User: The target is a CSD domain-containing protein from Actinomycetes, possibly just one domain of it: MVPATVYRWKPTNGTGVIRTDDGTYVWFHVSDLDGLRYADVHEGLPVEVVIDWTPQDKFECRAEHVRPPSPLSAP

The starting binder is a nanobody: EVQLVESGGGLVQPGRSLTLSCAASGFTYSPEQMGWYRQAPGKQRELVAAIDDVGIKYADSVKGRFTISRDNAKNSIYLQMNSLRPEDTALYYCAAYDLGTDFEMYWGQGTQVTVSS

Folding the sequences together gives this model.
């Protein structure tokens, strides 16, 4: 899992982009959400992501899972 | 209509320097991230350096030797490559993410850098 933040979100088609803390942009679809509600997704939401590095047509990588941040990582 | 045009590649001796340039045009909005990738024969393409409004990212193999910079007014990026090594030999591609309207990554055609005695 890699710490990240939702960078862009298009609720009309259920797609978005996550930016990892180290600067990787990761595409995701609503089906990749794991433990997050669709209605709670917004730009700036902290998440953790499992990255699938298999190239996509329009993106270098895609999220395998987009999850809430680990409780042990938060104060 | 989107174009990324790389320039500045060439043949240089080890220890020398090169500056790569990439000019972006045809974007409705400025790209959120631009970067340099490279691919040597028989190897996978790898990130070299990327720059966005938040910060700069380098591959470990180039840290301290390469510097990326960006001119937002011209939608251009530059890669200063110092202390070049034979393992830096590759086709260097400019890439840009357009995340304003569509989530798309665009690529240039590449510029060859060859580091050889």
């Amino acid at each position: 899992m890699v710490p990240a933040t939702v960078y862009r979100w298009k609720p009309t088609n259920g797609t978005g982009v996550i930016r990892t803390d180290d600067g990787t942009y990761v595409w995701f679809h609503v089906s990749d959400l794991d433990g997050l509600r669709y209605a709670d997704v917004h730009e700036g939401l902290p998440v953790e992501v499992v990255i699938d590095w298999t190239p996509q047509d329009k993106f270098e990588c895609r999220a395998e899972h987009v999850r809430p941040p680990s409780p042990l990582s938060a104060p | 209509e989107v174009q990324l045009v790389e320039s500045g590649g060439g043949l240089v001796q080890p220890g020398r320097s090169l500056t790569l340039s990439c000019a972006a045009s045809g974007f409705t909005y400025s790209p959120e991230q631009m970067g340099w990738y490279r691919q040597a024969p028989g190897k996978q393409r790898e990130l070299v350096a990327a720059i966005d409004d938040v910060g700069i990212k380098y591959a470990d193999s180039v840290k301290g030797r390469f510097t990326i910079s960006r001119d937002n007014a011209k939608n251009s990026i530059y890669l200063q490559m110092n202390s070049l090594r034979p393992e830096d030999t590759a086709l260097y591609y400019c890439a840009a993410y357009d995340l304003g309207t569509d989530f798309e990554m665009y690529w240039g055609q590449g510029t060859q850098v060859t580091v050889s005695s």

Where is the site?

Advisor: It covers target strands that include Tyr7 to Lys10, Thr15 to Val17, Arg19, Gly23 to Tyr25 and Trp27, along with loop residues Asp22 and Asp57 to Glu60. Numbering is sequential along each chain, with no antibody scheme. All structures and binding effects here are computed estimates, untested by experiment.

User: What does phenylalanine in place of the binder's Tyr97 do?

Advisor: Tyr97 is in CDR3, and its contacts are unknown because the starting design has no reliable pose. Predicted affinity is lower with the replacement. The variant cannot be placed reliably either, so no contact explains why removing the hydroxyl matters. The start remains the current lead.

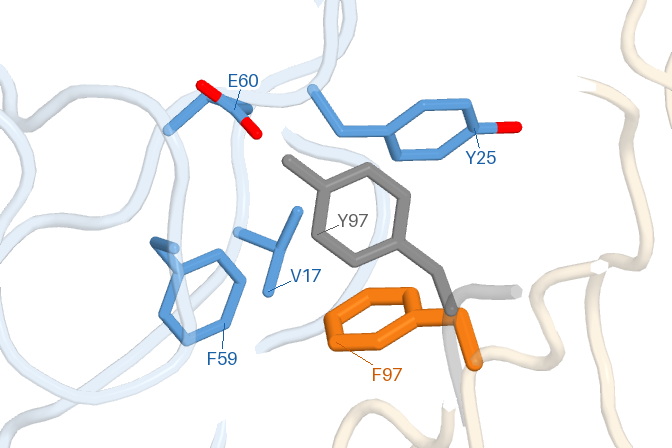
Phenylalanine (orange) in place of the binder's Tyr97 (gray), with target residues Val17, Tyr25, Phe59 and Glu60 in blue. Dashes in these pictures mark polar contacts in a single prediction; the text counts only contacts that most of the models share.

User: And asparagine in place of the binder's Lys57?

Advisor: This CDR2 lysine likewise has no partners that can be assigned. The replacement is expected to hurt and is dropped. It shortens the side chain and removes a positive charge, but the pose stays too uncertain to show which matters.

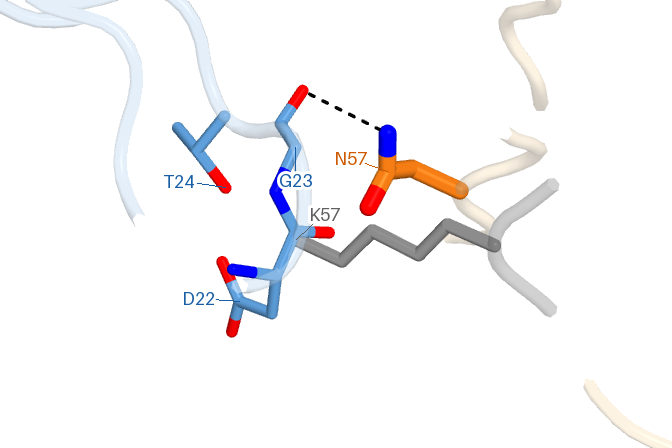
Asparagine in place of binder Lys57, with target Asp22, Gly23 and Thr24.

User: What about tryptophan in place of the binder's Phe103?

Advisor: Phe103, in CDR3, also has no dependable contacts in the start. Tryptophan is predicted to stabilize the complex, and this variant becomes the current lead. It adopts a defined pose, with Trp103 resting against the target's Arg8, Lys10, Thr15, Gly16, Val17, Trp27 and Phe59. The larger double ring probably covers this patch more fully, meeting both nonpolar residues and the carbon stems of charged ones.

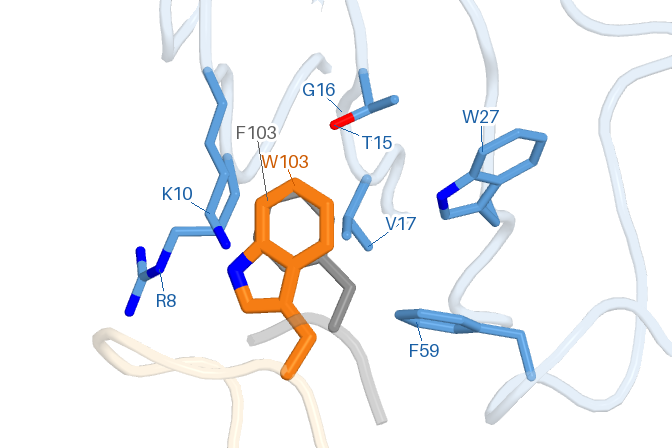
Tryptophan in place of binder Phe103, with target Arg8, Lys10, Val17, Trp27 and Phe59.

User: How does tyrosine in place of that Trp103 compare?

Advisor: The tryptophan lies across the target's strands around Val17 and reaches Phe59 in the loop. The tyrosine variant is a far poorer predicted binder, with no settled pose. A single ring bearing a hydroxyl apparently cannot stand in for the broad indole of tryptophan.

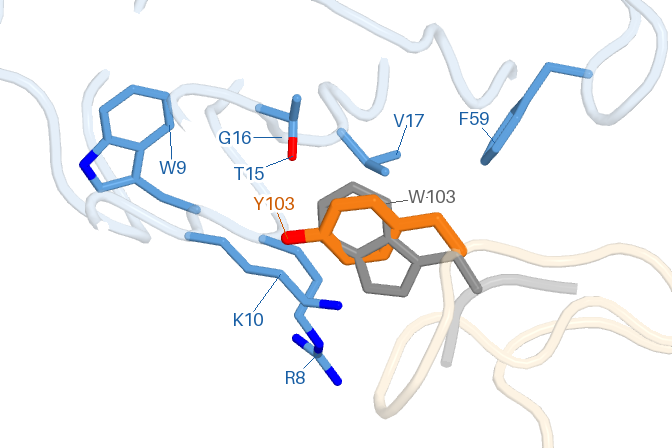
Tyrosine in place of binder Trp103, with target Arg8, Trp9, Lys10, Val17 and Phe59.

User: And threonine in place of the binder's Trp103?

Advisor: The same contacts are at stake, including the target's Thr15, Gly16 and Val17. Predicted affinity is much lower, and the binder's placement becomes uncertain. A small, branched side chain probably leaves most of that surface uncovered.

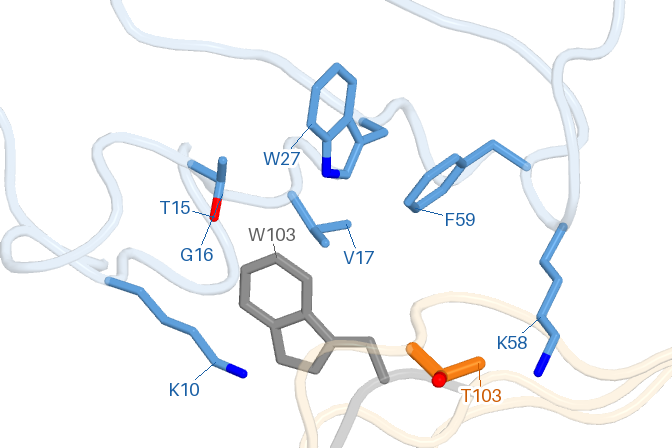
Threonine in place of binder Trp103, with target Lys10, Thr15, Val17, Trp27 and Phe59.

User: What happens with glutamate in place of the binder's Trp103?

Advisor: The indole's neighbours include two positive target residues, Arg8 and Lys10. Glutamate is predicted to destabilize the complex greatly, and no trustworthy pose emerges. Any attraction to those charges seems unable to repay the lost packing.

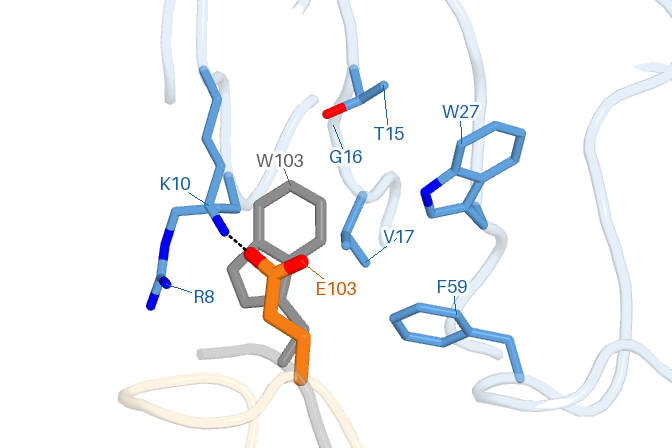
Glutamate in place of binder Trp103, with target Arg8, Lys10, Val17 and Phe59.

User: And leucine in place of the binder's Trp103?

Advisor: The tryptophan's nonpolar partners are the target's Val17, Trp27 and Phe59. Leucine is expected to hurt, so Trp103 stays. The pose is again unresolved, which suggests that hydrophobic character is insufficient without a wide, flat ring system.

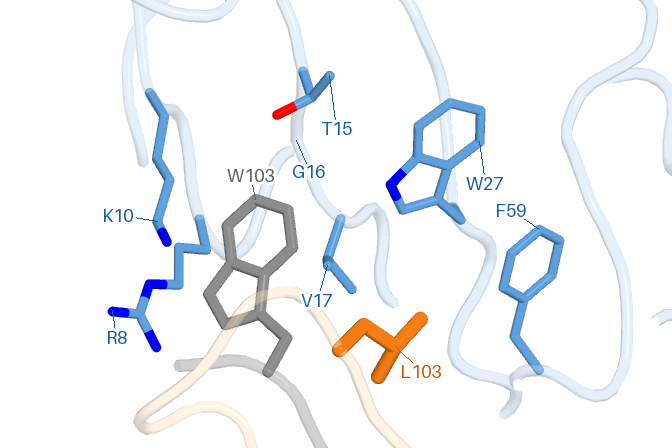
Leucine in place of binder Trp103, with target Lys10, Val17, Trp27 and Phe59.

User: What does phenylalanine in place of the binder's Gln33 do?

Advisor: In the current lead, this CDR1 glutamine hydrogen-bonds to the backbone of the target's Gly23 and leans on its Tyr25. The trial gives a much poorer predicted binder that cannot be positioned with confidence. Phenylalanine has no side-chain group to make that bond, and its bulk may also fit badly.

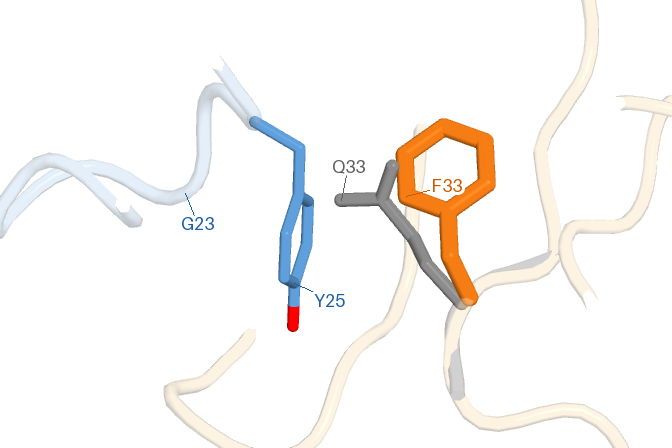
Phenylalanine in place of binder Gln33, laid onto the earlier design's pose, with target Gly23 and Tyr25.

User: How about arginine in place of the same Gln33?

Advisor: This again alters the link to the target's Gly23 and Tyr25. Predicted affinity is far lower, with no reliable pose, and Gln33 is retained. Arginine can donate hydrogen bonds, so the position probably also depends on glutamine's length or neutrality.

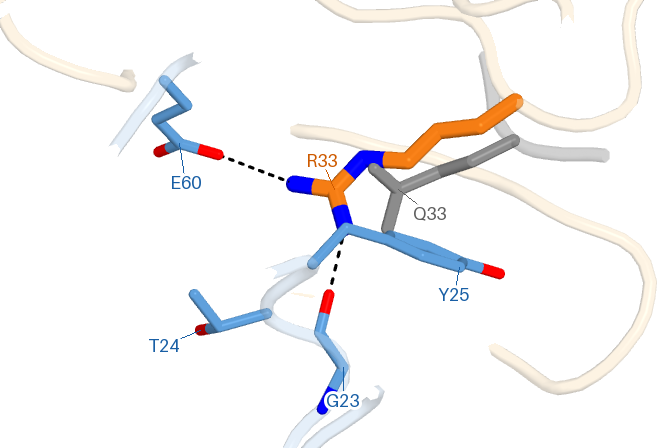
Arginine in place of binder Gln33, with target Gly23, Thr24, Tyr25 and Glu60.

User: What about phenylalanine in place of the binder's Leu99?

Advisor: Leu99, in CDR3, sits among the target's Tyr7, Tyr25 and Phe59, while its backbone hydrogen-bonds to target Arg8. The replacement is predicted to destabilize the complex and is not kept. The pose becomes doubtful, perhaps because a rigid ring fits between those aromatic residues less well than leucine does.

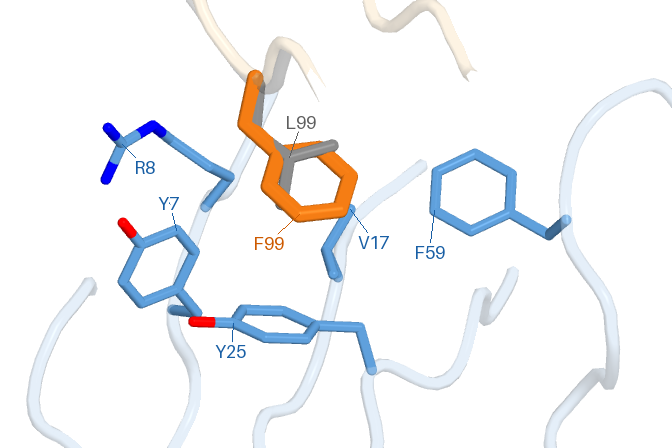
Phenylalanine in place of binder Leu99, with target Tyr7, Arg8, Val17, Tyr25 and Phe59.

User: And aspartate in place of the binder's Glu32?

Advisor: Glu32, in CDR1, touches the target's Tyr7 and forms a salt bridge with its Arg8. Predicted affinity is higher with aspartate, which joins Trp103 in the current lead. Asp32 keeps both interactions and adds a hydrogen bond to Tyr7. Being one carbon shorter seems to put the carboxylate where it can engage both partners.

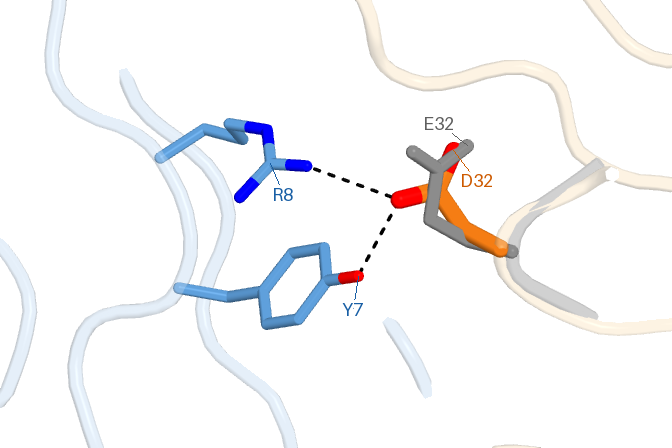
Aspartate in place of binder Glu32, with target Tyr7 and Arg8.

User: What follows from phenylalanine in place of that Asp32?

Advisor: The aspartate makes polar links to the target's Tyr7 and Arg8. Phenylalanine is expected to hurt badly, and it leaves the binding geometry undefined. Its ring can supply neither the salt bridge nor the hydrogen bond, which likely contributes to the loss.

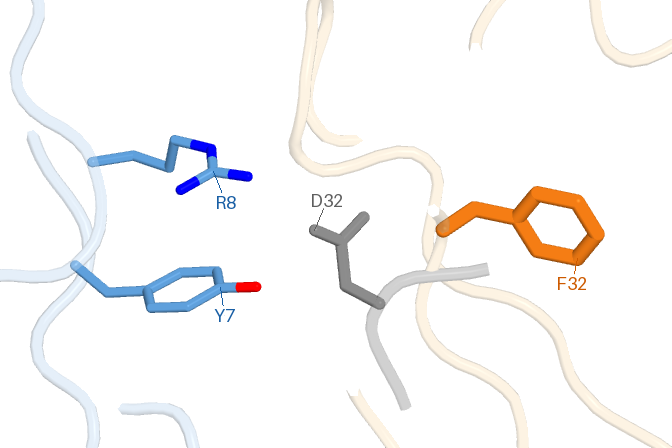
Phenylalanine in place of binder Asp32, with target Tyr7 and Arg8.

User: What does arginine in place of the binder's Glu104 do?

Advisor: Glu104, in CDR3, forms a salt bridge with the target's Lys58. The arginine variant is a better predicted binder and becomes the current lead, keeping Asp32 and Trp103. Arg104 lies against Lys58 with no salt bridge, and the binder's Met105 gains a backbone-to-backbone hydrogen bond with that lysine. Binder Lys57 now packs against target Asp22, and binder Leu99 against target Val17. Meanwhile, binder Thr101 loses its backbone hydrogen bond to target Lys10, and Trp103 loses touch with target Trp27. A modest resettling of the interface may outweigh the lost charge pair, though no single contact can be credited.

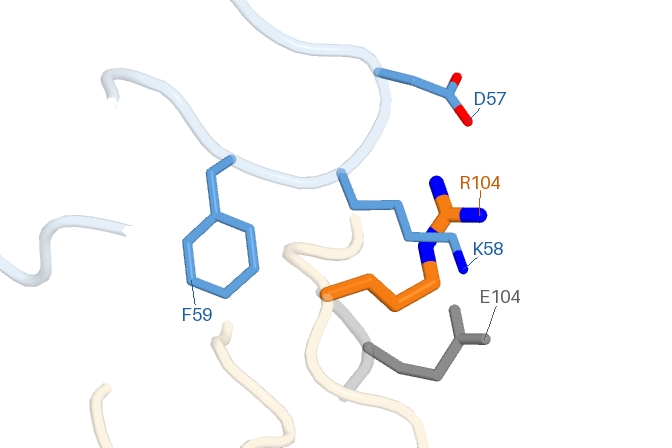
Arginine in place of binder Glu104, with target Asp57, Lys58 and Phe59.

User: How does valine in place of the binder's Asp32 fare?

Advisor: Asp32 still bonds to the target's Tyr7 and Arg8. Predicted affinity is lower with valine. It touches target Tyr7 and Tyr25, but that nonpolar contact apparently falls short of replacing the hydrogen bond and salt bridge.

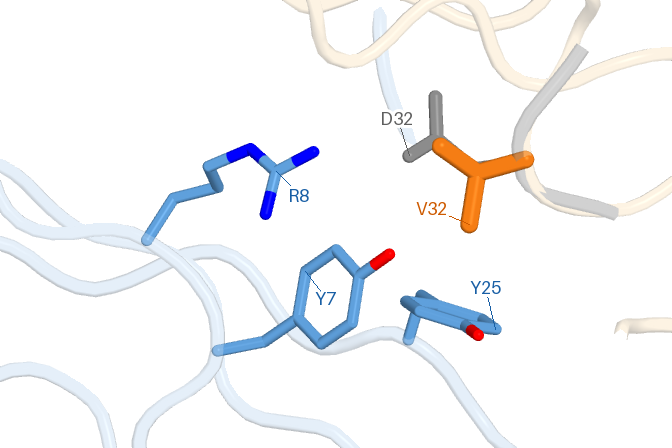
Valine in place of binder Asp32, with target Tyr7, Arg8 and Tyr25.

User: And phenylalanine in place of the binder's Trp103, restoring the starting residue?

Advisor: In the current lead, Trp103 covers the target's Arg8 to Lys10, Thr15 to Val17, and Phe59. The reversal is predicted to destabilize the complex strongly. Phenylalanine keeps most of those partners, losing Trp9 and Thr15 while picking up target Trp27, and binder Thr101 regains its backbone bond to target Lys10. Such similar contacts hardly explain the size of the drop, but the smaller ring plausibly buries less of the same surface.

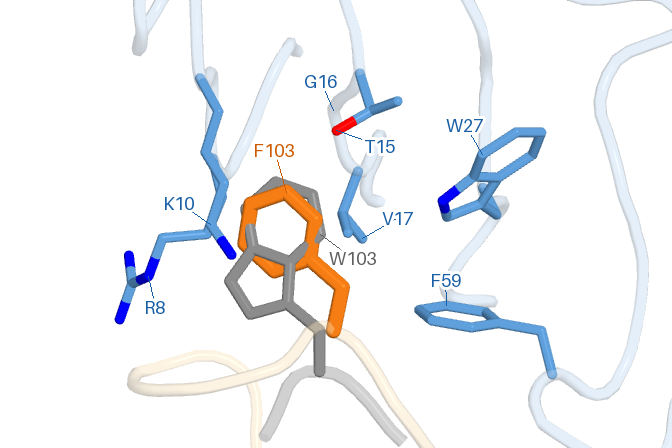
Phenylalanine in place of binder Trp103, with target Arg8, Lys10, Thr15, Val17, Trp27 and Phe59.

User: What about tyrosine in place of the binder's Asp32?

Advisor: The aspartate pairs its charge with the target's Arg8 and hydrogen-bonds to its Tyr7. This trial yields a far poorer predicted binder. Tyr32 contacts target Tyr7, Arg8 and Tyr25 and hydrogen-bonds to Arg8. Elsewhere, binder Asp53 gains a hydrogen bond to Tyr7 and binder Leu99 touches Arg8, while Trp103 loses target Thr15. The added contacts probably cannot make up for the missing negative charge.

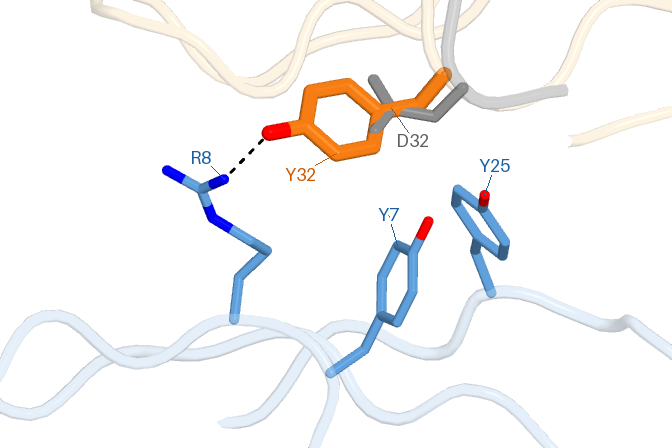
Tyrosine in place of binder Asp32, with target Tyr7, Arg8 and Tyr25.

User: And leucine in place of the binder's Asp32?

Advisor: This exchanges the carboxylate that holds the target's Tyr7 and Arg8 for a nonpolar group of similar shape. Predicted affinity is much lower, so Asp32 stays. Leucine rests on target Tyr7 and Tyr25. Binder Lys57 loses both its packing and its salt bridge with target Asp22, although the backbone bond from binder Thr101 to target Lys10 returns. Losing salt bridges in two places may be why leucine fares worse than valine.

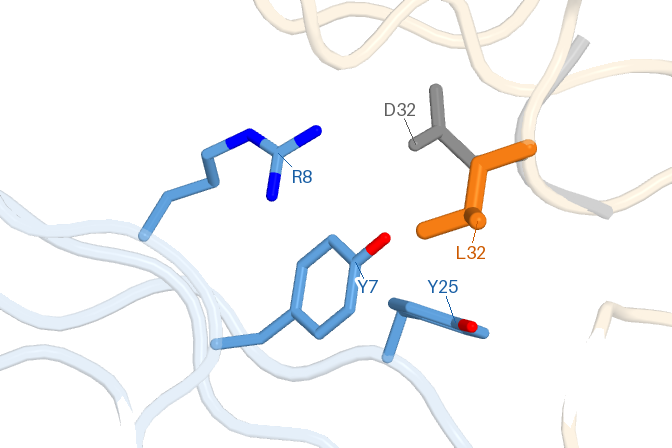
Leucine in place of binder Asp32, with target Tyr7, Arg8 and Tyr25.

User: What happens with tyrosine in place of the binder's Leu99?

Advisor: Leu99 now nestles among the target's Tyr7, Val17, Tyr25 and Phe59, with its backbone bonded to target Arg8. Tyrosine is expected to hurt severely, and no convincing pose remains. Together with the phenylalanine trial here, this suggests a space too tight for an aromatic ring.

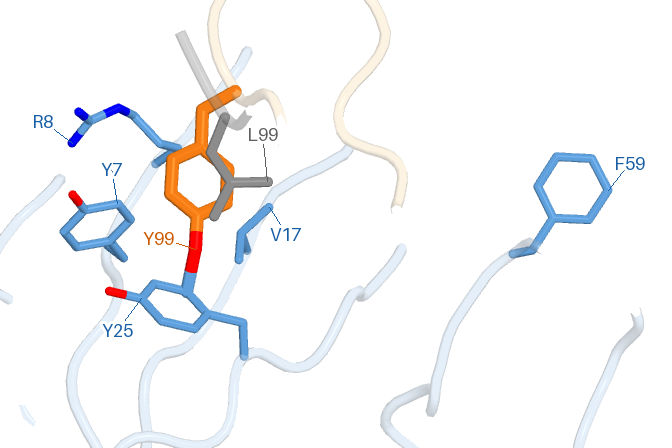
Tyrosine in place of binder Leu99, with target Tyr7, Arg8, Val17, Tyr25 and Phe59.

User: And aspartate in place of the binder's Gly100?

Advisor: This CDR3 glycine makes no consistent contact with the target. Predicted affinity is essentially unchanged, and the current lead keeps glycine. Asp100 does form a salt bridge with target Arg8, but that arginine already pairs with binder Asp32. The cost of shedding water or restricting the loop may cancel any gain.

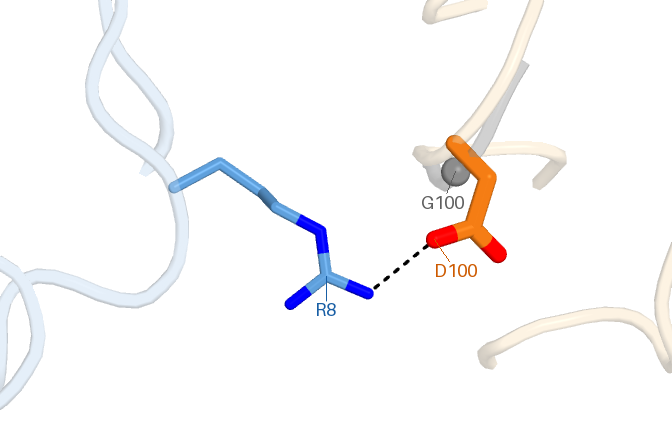
Aspartate in place of binder Gly100, with target Arg8.

User: Which variant ranks highest overall?

Advisor: The one with aspartate in place of Glu32, tryptophan in place of Phe103 and arginine in place of Glu104. It is a far better predicted binder than the start, with a confidently modeled interface. Its sequence is: EVQLVESGGGLVQPGRSLTLSCAASGFTYSPDQMGWYRQAPGKQRELVAAIDDVGIKYADSVKGRFTISRDNAKNSIYLQMNSLRPEDTALYYCAAYDLGTDWRMYWGQGTQVTVSS

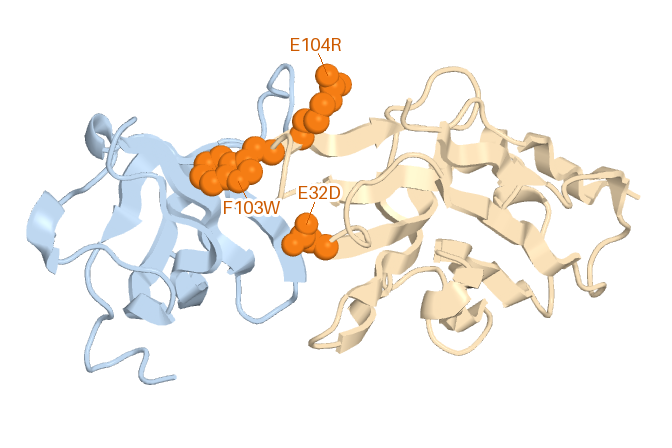
The whole final complex, with the target pale blue, the binder pale orange and side chains that differ from the start as orange spheres.

User: What does this target want from a binder?

Advisor: The predictions favor a closely fitted nonpolar core from CDR3. That means tryptophan at 103 over the target's strands around Val17, and leucine at 99 among the target's Tyr7, Tyr25 and Phe59. The binder's Tyr97 adds packing against Tyr25 and Phe59 and a hydrogen bond to the backbone of target Glu60.

Around that core, they favor well-placed polar groups: aspartate at 32 for target Tyr7 and Arg8, glutamine at 33 for the backbone of target Gly23, and lysine at 57 for target Asp22 and Thr24. Arginine is preferred to glutamate at 104, beside the backbone pairing of binder Met105 with target Lys58. The binder's Tyr37 also meets target Glu60, and its Asp52 and Val54 meet target Arg19, though no trial tests them.

The predictions argue against smaller side chains at binder position 103, aromatic rings at 99, nonpolar or aromatic residues at 32, and phenylalanine or arginine at 33. They also caution against judging by salt bridges alone: adding one at 100 makes no clear difference, while the favored residue at 104 gives one up.